Mutating a minibinder against yeast SPS18

The target was the Arf-GAP domain of SPS18, a sporulation protein from Saccharomyces cerevisiae. Its site spanned helices and loops, with a hydrophobic patch flanked by a mostly polar stretch and a group of basic side chains.

Target sequence: ENRKRLLRAKKAAGNNNCFECKSVNPQFVSCSFGIFICVNCANLLRGMGTNIFCVKSITMDNFEEKDVRRVEKSGNNRFGSFLSKNGILQNGIPLREKYDNLFAKSYKRRLANEVRSNDI

Starting binder, 77 residues: SREERIREKIRELVEEMRREGLLREAEAFVKAVRVYPGPSPESLVEVLIDLLEENSSSEAAKRIIEELKELLRAIRS

Here is the predicted structure of the unmutated complex.
């Protein structure tokens, strides 16, 4: 089922540490970016608004197939590489600027398109 | 260099956007690039495609989108 798939995805390299603070064993996920985050960072990021950053609890929320597929295709390492490759993952960047920009928006849109493709 | 030629083509397409009346989209792109000066050519092209597809259905936008998609395929080859 979908929760078990998320727990398996969490075991992949990079995903058992919060994307933002590196705390071990994150219990939240952004389905749109496909990244794992801890409770403290989830609370901070939730404040940006659900249209920018939507956060779900792995244990408390329900997940659709498309949500799980986005997490499986993305992951902390892929999104981190995207930000680094594009010069966005720098010290001192405000938290909102990391996620609320045209490049982050494009990442989310393209990730969603990848999971909607009928690849077998 | 290959990257310089790709970046020049991107600039040409943004100017074509301006000439064709896609000013809001062109300005949104230029503003974003000023804030984040390091994006790869692939990301620049992807953002332009997304901006046009989300904000315009004009024939000029469709033509420019197809040119951007062709450029994207060339970048990825």
């Amino acid at each position: 089922e979908n929760r078990k798939r998320l727990l398996r995805a969490k075991k992949a390299a990079g995903n058992n540490n919060c994307f933002e603070c590196k705390s071990v064993n994150p219990q939240f996920v952004s389905c749109s970016f496909g990244i794992f985050i801890c409770v403290n960072c989830a609370n901070l990021l939730r404040g940006m608004g659900t249209n920018i950053f939507c956060v779900k609890s792995i244990t408390m929320d329900n997940f659709e197939e498309k949500d799980v597929r986005r997490v499986e295709k993305s992951g902390n390492n892929r999104f981190g590489s995207f930000l680094s490759k594009n010069g966005i993952l720098q010290n001192g960047i405000p938290l909102r600027e990391k996620y609320d920009n045209l490049f982050a928006k494009s990442y989310k849109r393209r990730l969603a398109n990848e999971v909607r493709s009928n690849d077998i | 260099s290959r990257e310089e030629r790709i970046r020049e083509k991107i600039r040409e397409l943004v100017e074509e956007m301006r000439r064709e009346g896609l000013l809001r989209e062109a300005e949104a792109f230029v503003k974003a690039v000023r804030v984040y000066p390091g994006p790869s050519p692939e990301s620049l092209v992807e953002v332009l495609i997304d901006l046009l597809e989300e904000n315009s259905s004009s024939e000029a936008a469709k033509r420019i989108i197809e040119e951007l998609k062709e450029l994207l395929r060339a970048i990825r080859s």

All structures and binding changes described here were predicted by a computational model rather than observed in an experiment.

In the starting complex, the binder's A32, Y36, P39, S43, L44, V47 and L51 covered the patch formed by target L102 and F103. Along the binder's third helix, D50, E53 and E54 formed salt bridges with the target's basic group of K105, R109 and R110. Each mutant was made from and compared with the current lead, initially this design.

The first mutant combined I6V, Y36N and L44Q, and its predicted binding was about the same. Binder position 6 made no steady contact with the target. The loop residue Y36 had rested against target I88, N101 and F103 and hydrogen bonded to the E97 backbone, whereas asparagine only grazed that surface. Glutamine at 44 likewise gave up most of the contact with target F103. The contacts did not explain why these losses cost so little, and the mutations were not kept.

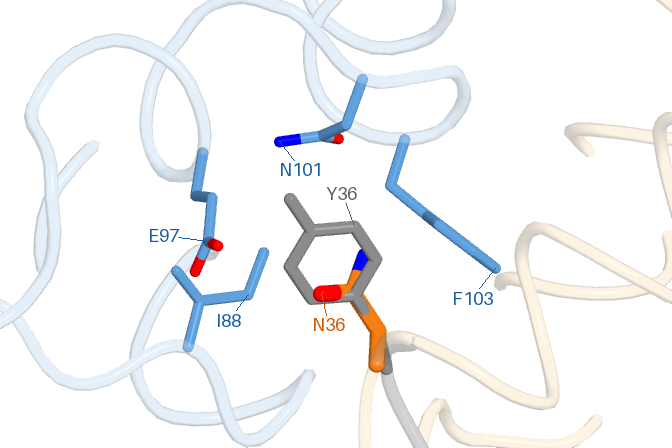
Y36N beside target I88, E97, N101 and F103, with the old side chain gray, the new one orange and target residues blue. These views use one predicted model apiece and draw its polar contacts as dashes; some don't hold up in repeat predictions, and the text doesn't count them.

L44W with L51R made the binder far less likely to bind, by the model. These third-helix leucines had lain against target F103 and L102, respectively, and the mutant could not be placed reliably on the target. A bulky ring or a charge may have been hard to accommodate on the hydrophobic patch, but neither was tested alone.

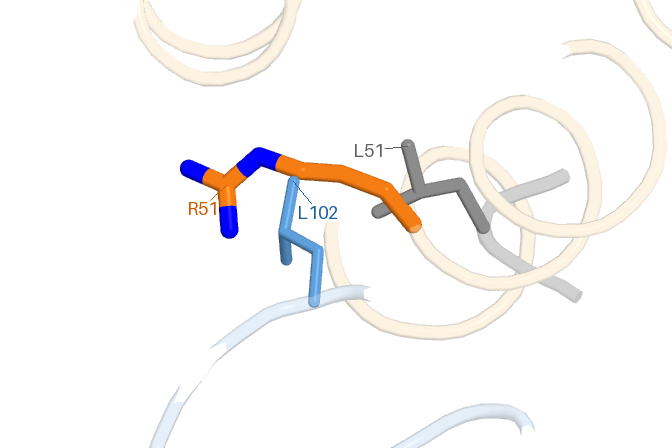
The L51R mutation and target L102.

E46N, in the same helix, strengthened the modelled interaction and became the current lead. Both side chains leaned on target R110, while binder E42 lost its salt bridge to target K85. Nothing in these contacts accounted for a gain from removing an acid beside an arginine.

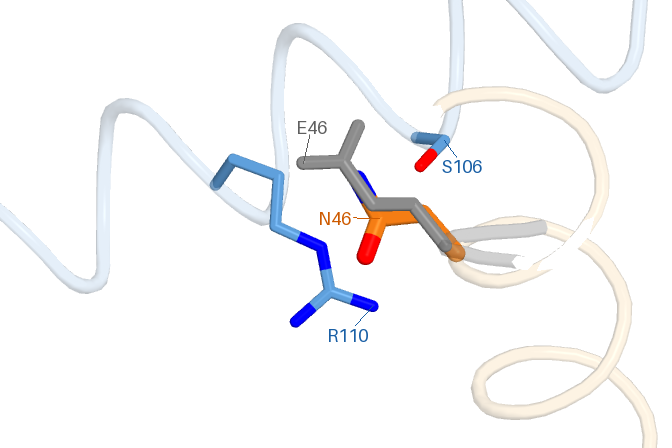
E46N near target S106 and R110.

The V35R mutant was predicted to bind more tightly and was carried forward. Valine at this second-helix position had made no lasting contact, but arginine formed a salt bridge with target E97. Its length and positive charge probably brought that acidic side chain within reach.

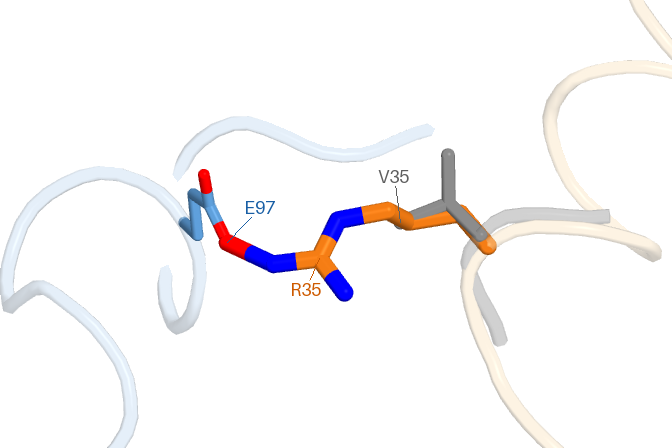
V35R and target E97.

With D50E, the modelled interaction got weaker. Aspartate had hydrogen bonded to target S106 and formed salt bridges with R109 and R110. Glutamate still touched these residues but lost the salt bridge to R109, and binder R35 lost its pairing with target E97. Since the charge was unchanged, the extra methylene probably spoiled the fit.

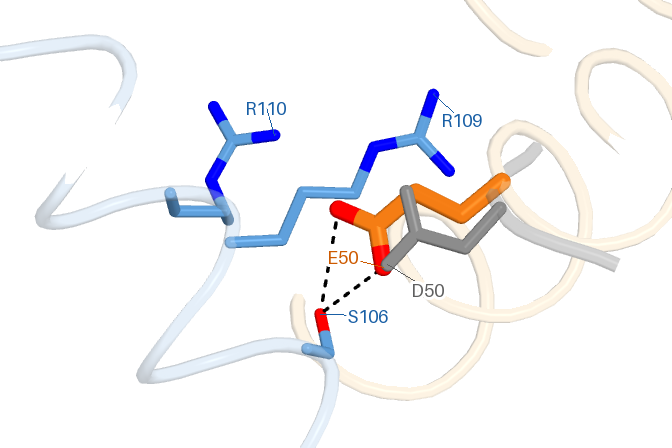
D50E among target S106, R109 and R110.

Together, P39G, S40L and V47T weakened predicted binding. In the binder's loop, glycine lost proline's packing against target F103, and leucine traded serine's hydrogen bonds with target N86 for contact with K85. Threonine at 47 still met target L102 and F103, but brought a hydroxyl to a nonpolar surface. Any of these changes could have contributed.

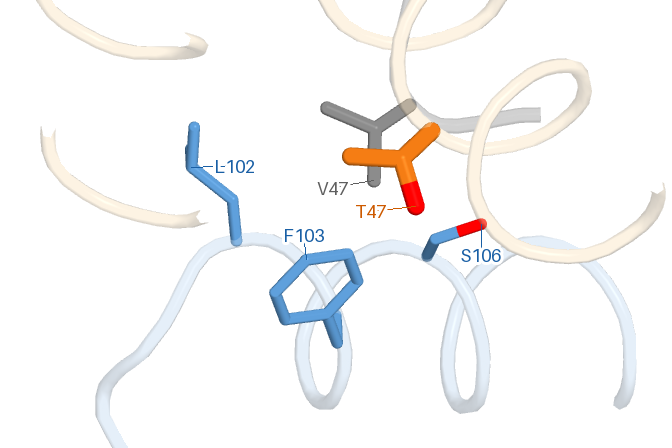
V47T beside target L102, F103 and S106.

G38L left the modelled interaction essentially unchanged and was not kept. This loop glycine had only brushed target K85 and N86, and leucine only brushed K85, so the added bulk apparently found little to engage. Hydrogen bonds from binder Y36 and S40 were lost without an evident penalty.

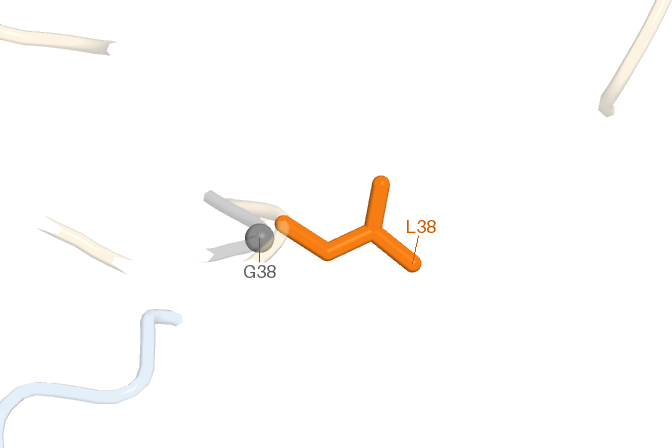
G38L, with no target residue close enough to be drawn.

The mutant carrying V33A, P39A and R76Q was predicted to bind far more tightly and became the current lead. Alanine at 39 kept the contact with target F103 and added a hydrogen bond between its backbone and that of target N86. Unlike proline, alanine has a backbone NH and leaves a loop freer to adjust, which offered a plausible explanation. Binder V33 had scarcely reached target F103, and A33, R76 and Q76 had no steady partner in this comparison. Even so, the gain could not be assigned to any single mutation.

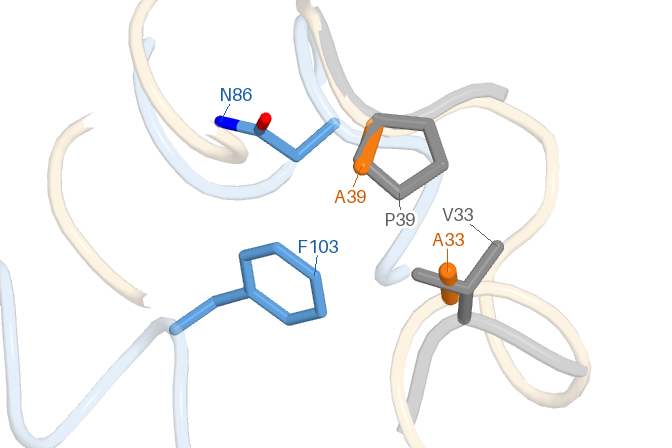
P39A and V33A with target N86 and F103.

Y36F made the modelled interaction stronger and was adopted. Removing the hydroxyl cost the hydrogen bond to the backbone of target E97, but the ring stayed against I88, N101 and F103 and now also packed against I93 and E97. Binder R35 settled against target E97 as well. This partly hydrophobic surface seemed to reward broader packing more than the hydrogen bond.

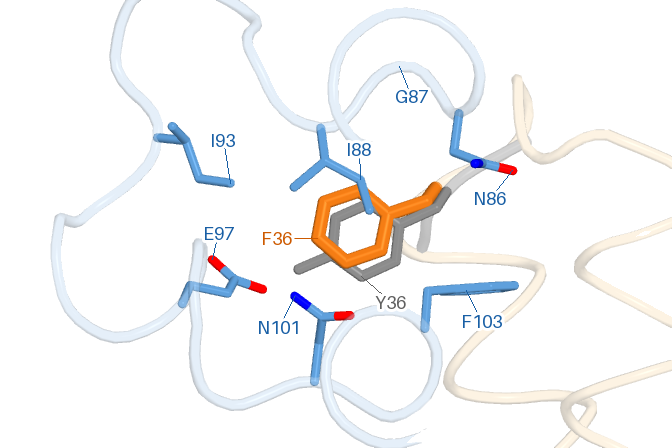
Y36F among target N86, G87, I88, I93, E97, N101 and F103.

Pairing F36Y with V47W left the binder much less likely to bind, by the model. No dependable complex emerged, so the new contacts were unknown. The return to tyrosine undid the previous gain, but the size of the drop suggested that tryptophan also hurt, probably by overfilling valine's space against target L102 and F103.

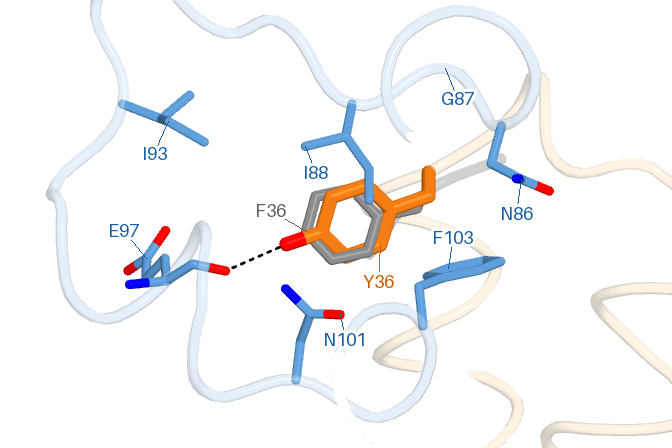
F36Y with target N86, G87, I88, I93, E97, N101 and F103.

R35T was predicted to bind slightly more weakly. The short, neutral threonine lost arginine's salt bridge and packing with target E97, and neighbouring binder F36 lost contact with target I93 and E97. This supported a modest role for a long, basic side chain at 35.

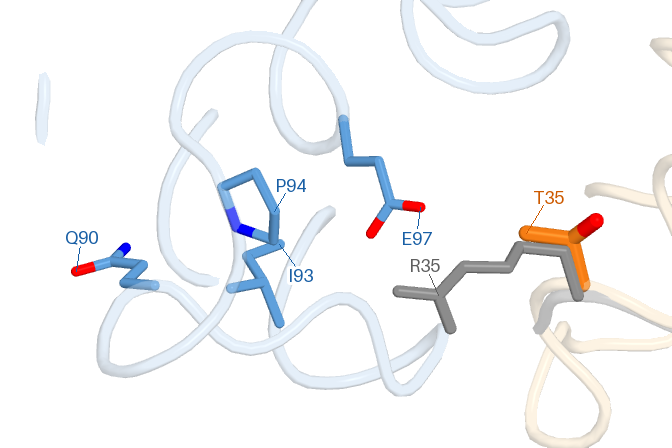
R35T near target Q90, I93, P94 and E97.

S43G with N46Y made no clear difference to predicted binding, and the current lead stayed. Glycine gave up serine's hydrogen bond to target N86 and most of its contact with F103, while tyrosine lay against target R110 as asparagine had. New contacts from the binder's loop to target K85 and N86 may have offset the losses.

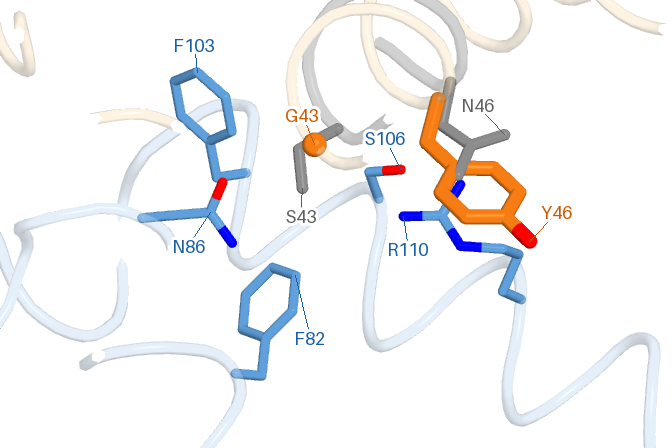
S43G and N46Y with target F82, N86, F103, S106 and R110.

With S43A and S77A, the modelled interaction became slightly stronger, and both were kept. Alanine at 43 lost the hydrogen bond to target N86 but preserved the packing against F103. Binder R35 and F36 gained contacts with target Q90, and the backbone bond from binder A39 to target N86, which came and went between models, reappeared. Alanine's preference for helices may have helped at 43. The binder's terminal residue 77 made no steady contact in either form, though its effect was not separated out.

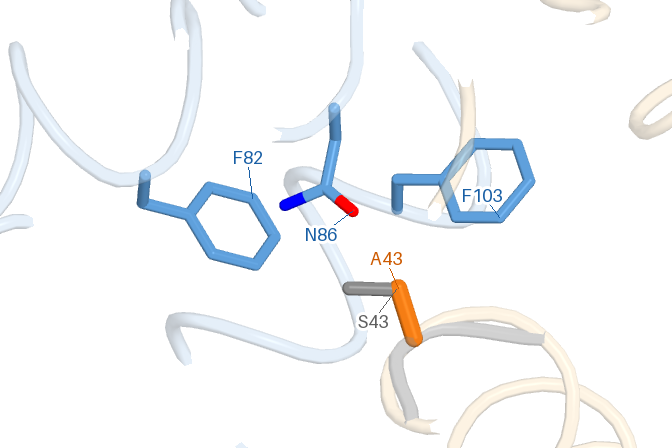
S43A beside target F82, N86 and F103.

The combination of R35T, N46E and D50S was predicted to bind far more weakly. Threonine lost arginine's bonds to target Q90 and E97. Serine at 50 merely touched target S106, without aspartate's hydrogen bond or its salt bridges to R109 and R110. Binder E46 and E42 both paired with target R110 but evidently did not compensate. Because R35T alone had cost little in an earlier lead, the changes at 46 and 50 probably accounted for much of the loss.

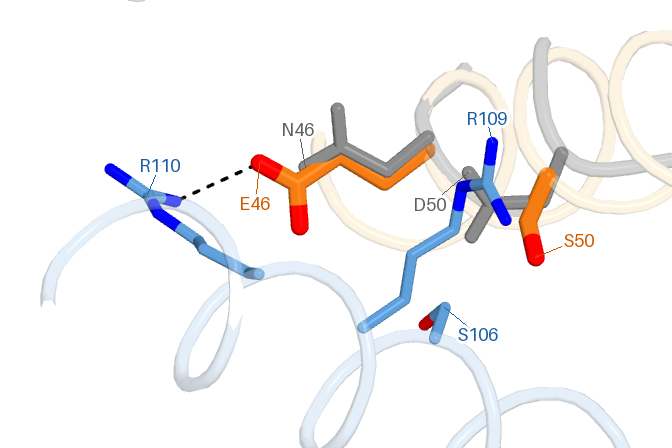
D50S and N46E with target S106, R109 and R110.

S40L with V47N greatly weakened the modelled interaction. Leucine again exchanged hydrogen bonds with target N86 for contact with K85, this time including a backbone bond. Asparagine at 47 hydrogen bonded to target N86 and S106 and still touched F103, but left L102. Binder R35 and F36 also lost their hold on target Q90. A polar amide may have suited the hydrophobic patch poorly, although neither mutation was tried alone.

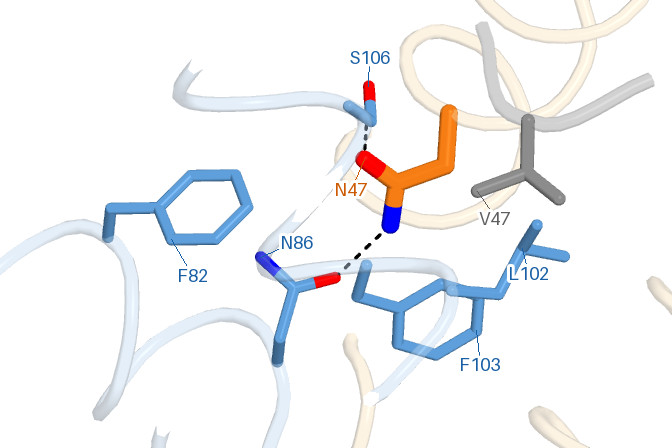
V47N among target F82, N86, L102, F103 and S106.

The best design overall carried V33A, V35R, Y36F, P39A, S43A, E46N, R76Q and S77A. It was predicted to bind far more tightly than the starting binder, with a confidently modelled interface.

Final sequence: SREERIREKIRELVEEMRREGLLREAEAFVKAARRFPGASPEALVNVLIDLLEENSSSEAAKRIIEELKELLRAIQA

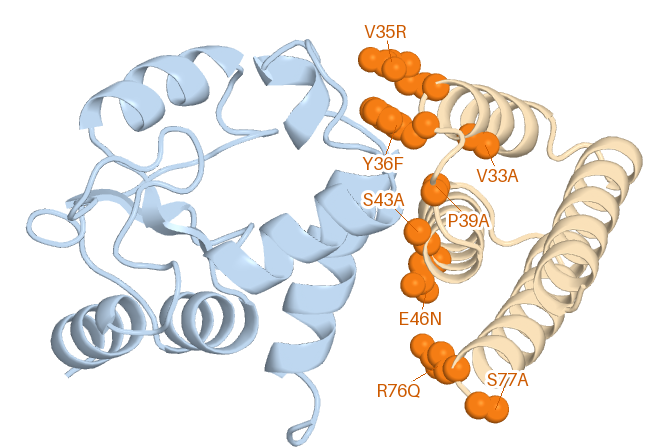
The final complex, with the target pale blue, the binder pale orange and side chains that differ from the start as orange spheres.

The predictions favored a binder that covered target L102 and F103 with small or medium nonpolar side chains, supplied by A32, A39, A43, L44, V47 and L51. Beside that core, they preferred phenylalanine to tyrosine at binder position 36, against target I88, I93 and F103, and arginine at 35 to reach target E97 and Q90. In the binder's loop, alanine at 39 and serine at 40 provided hydrogen bonds to target N86. Facing the target's basic group, they favored aspartate at 50 and neutral asparagine over glutamate at 46, alongside binder E53 and E54, which were never varied. By the model, the changes to avoid were lengthening the acid at 50 or replacing the arginine at 35 with threonine. On the less certain evidence of combined mutations, so were removing the charge at 50, placing leucine at 40, and putting bulky or polar residues at 47, tryptophan at 44 or arginine at 51.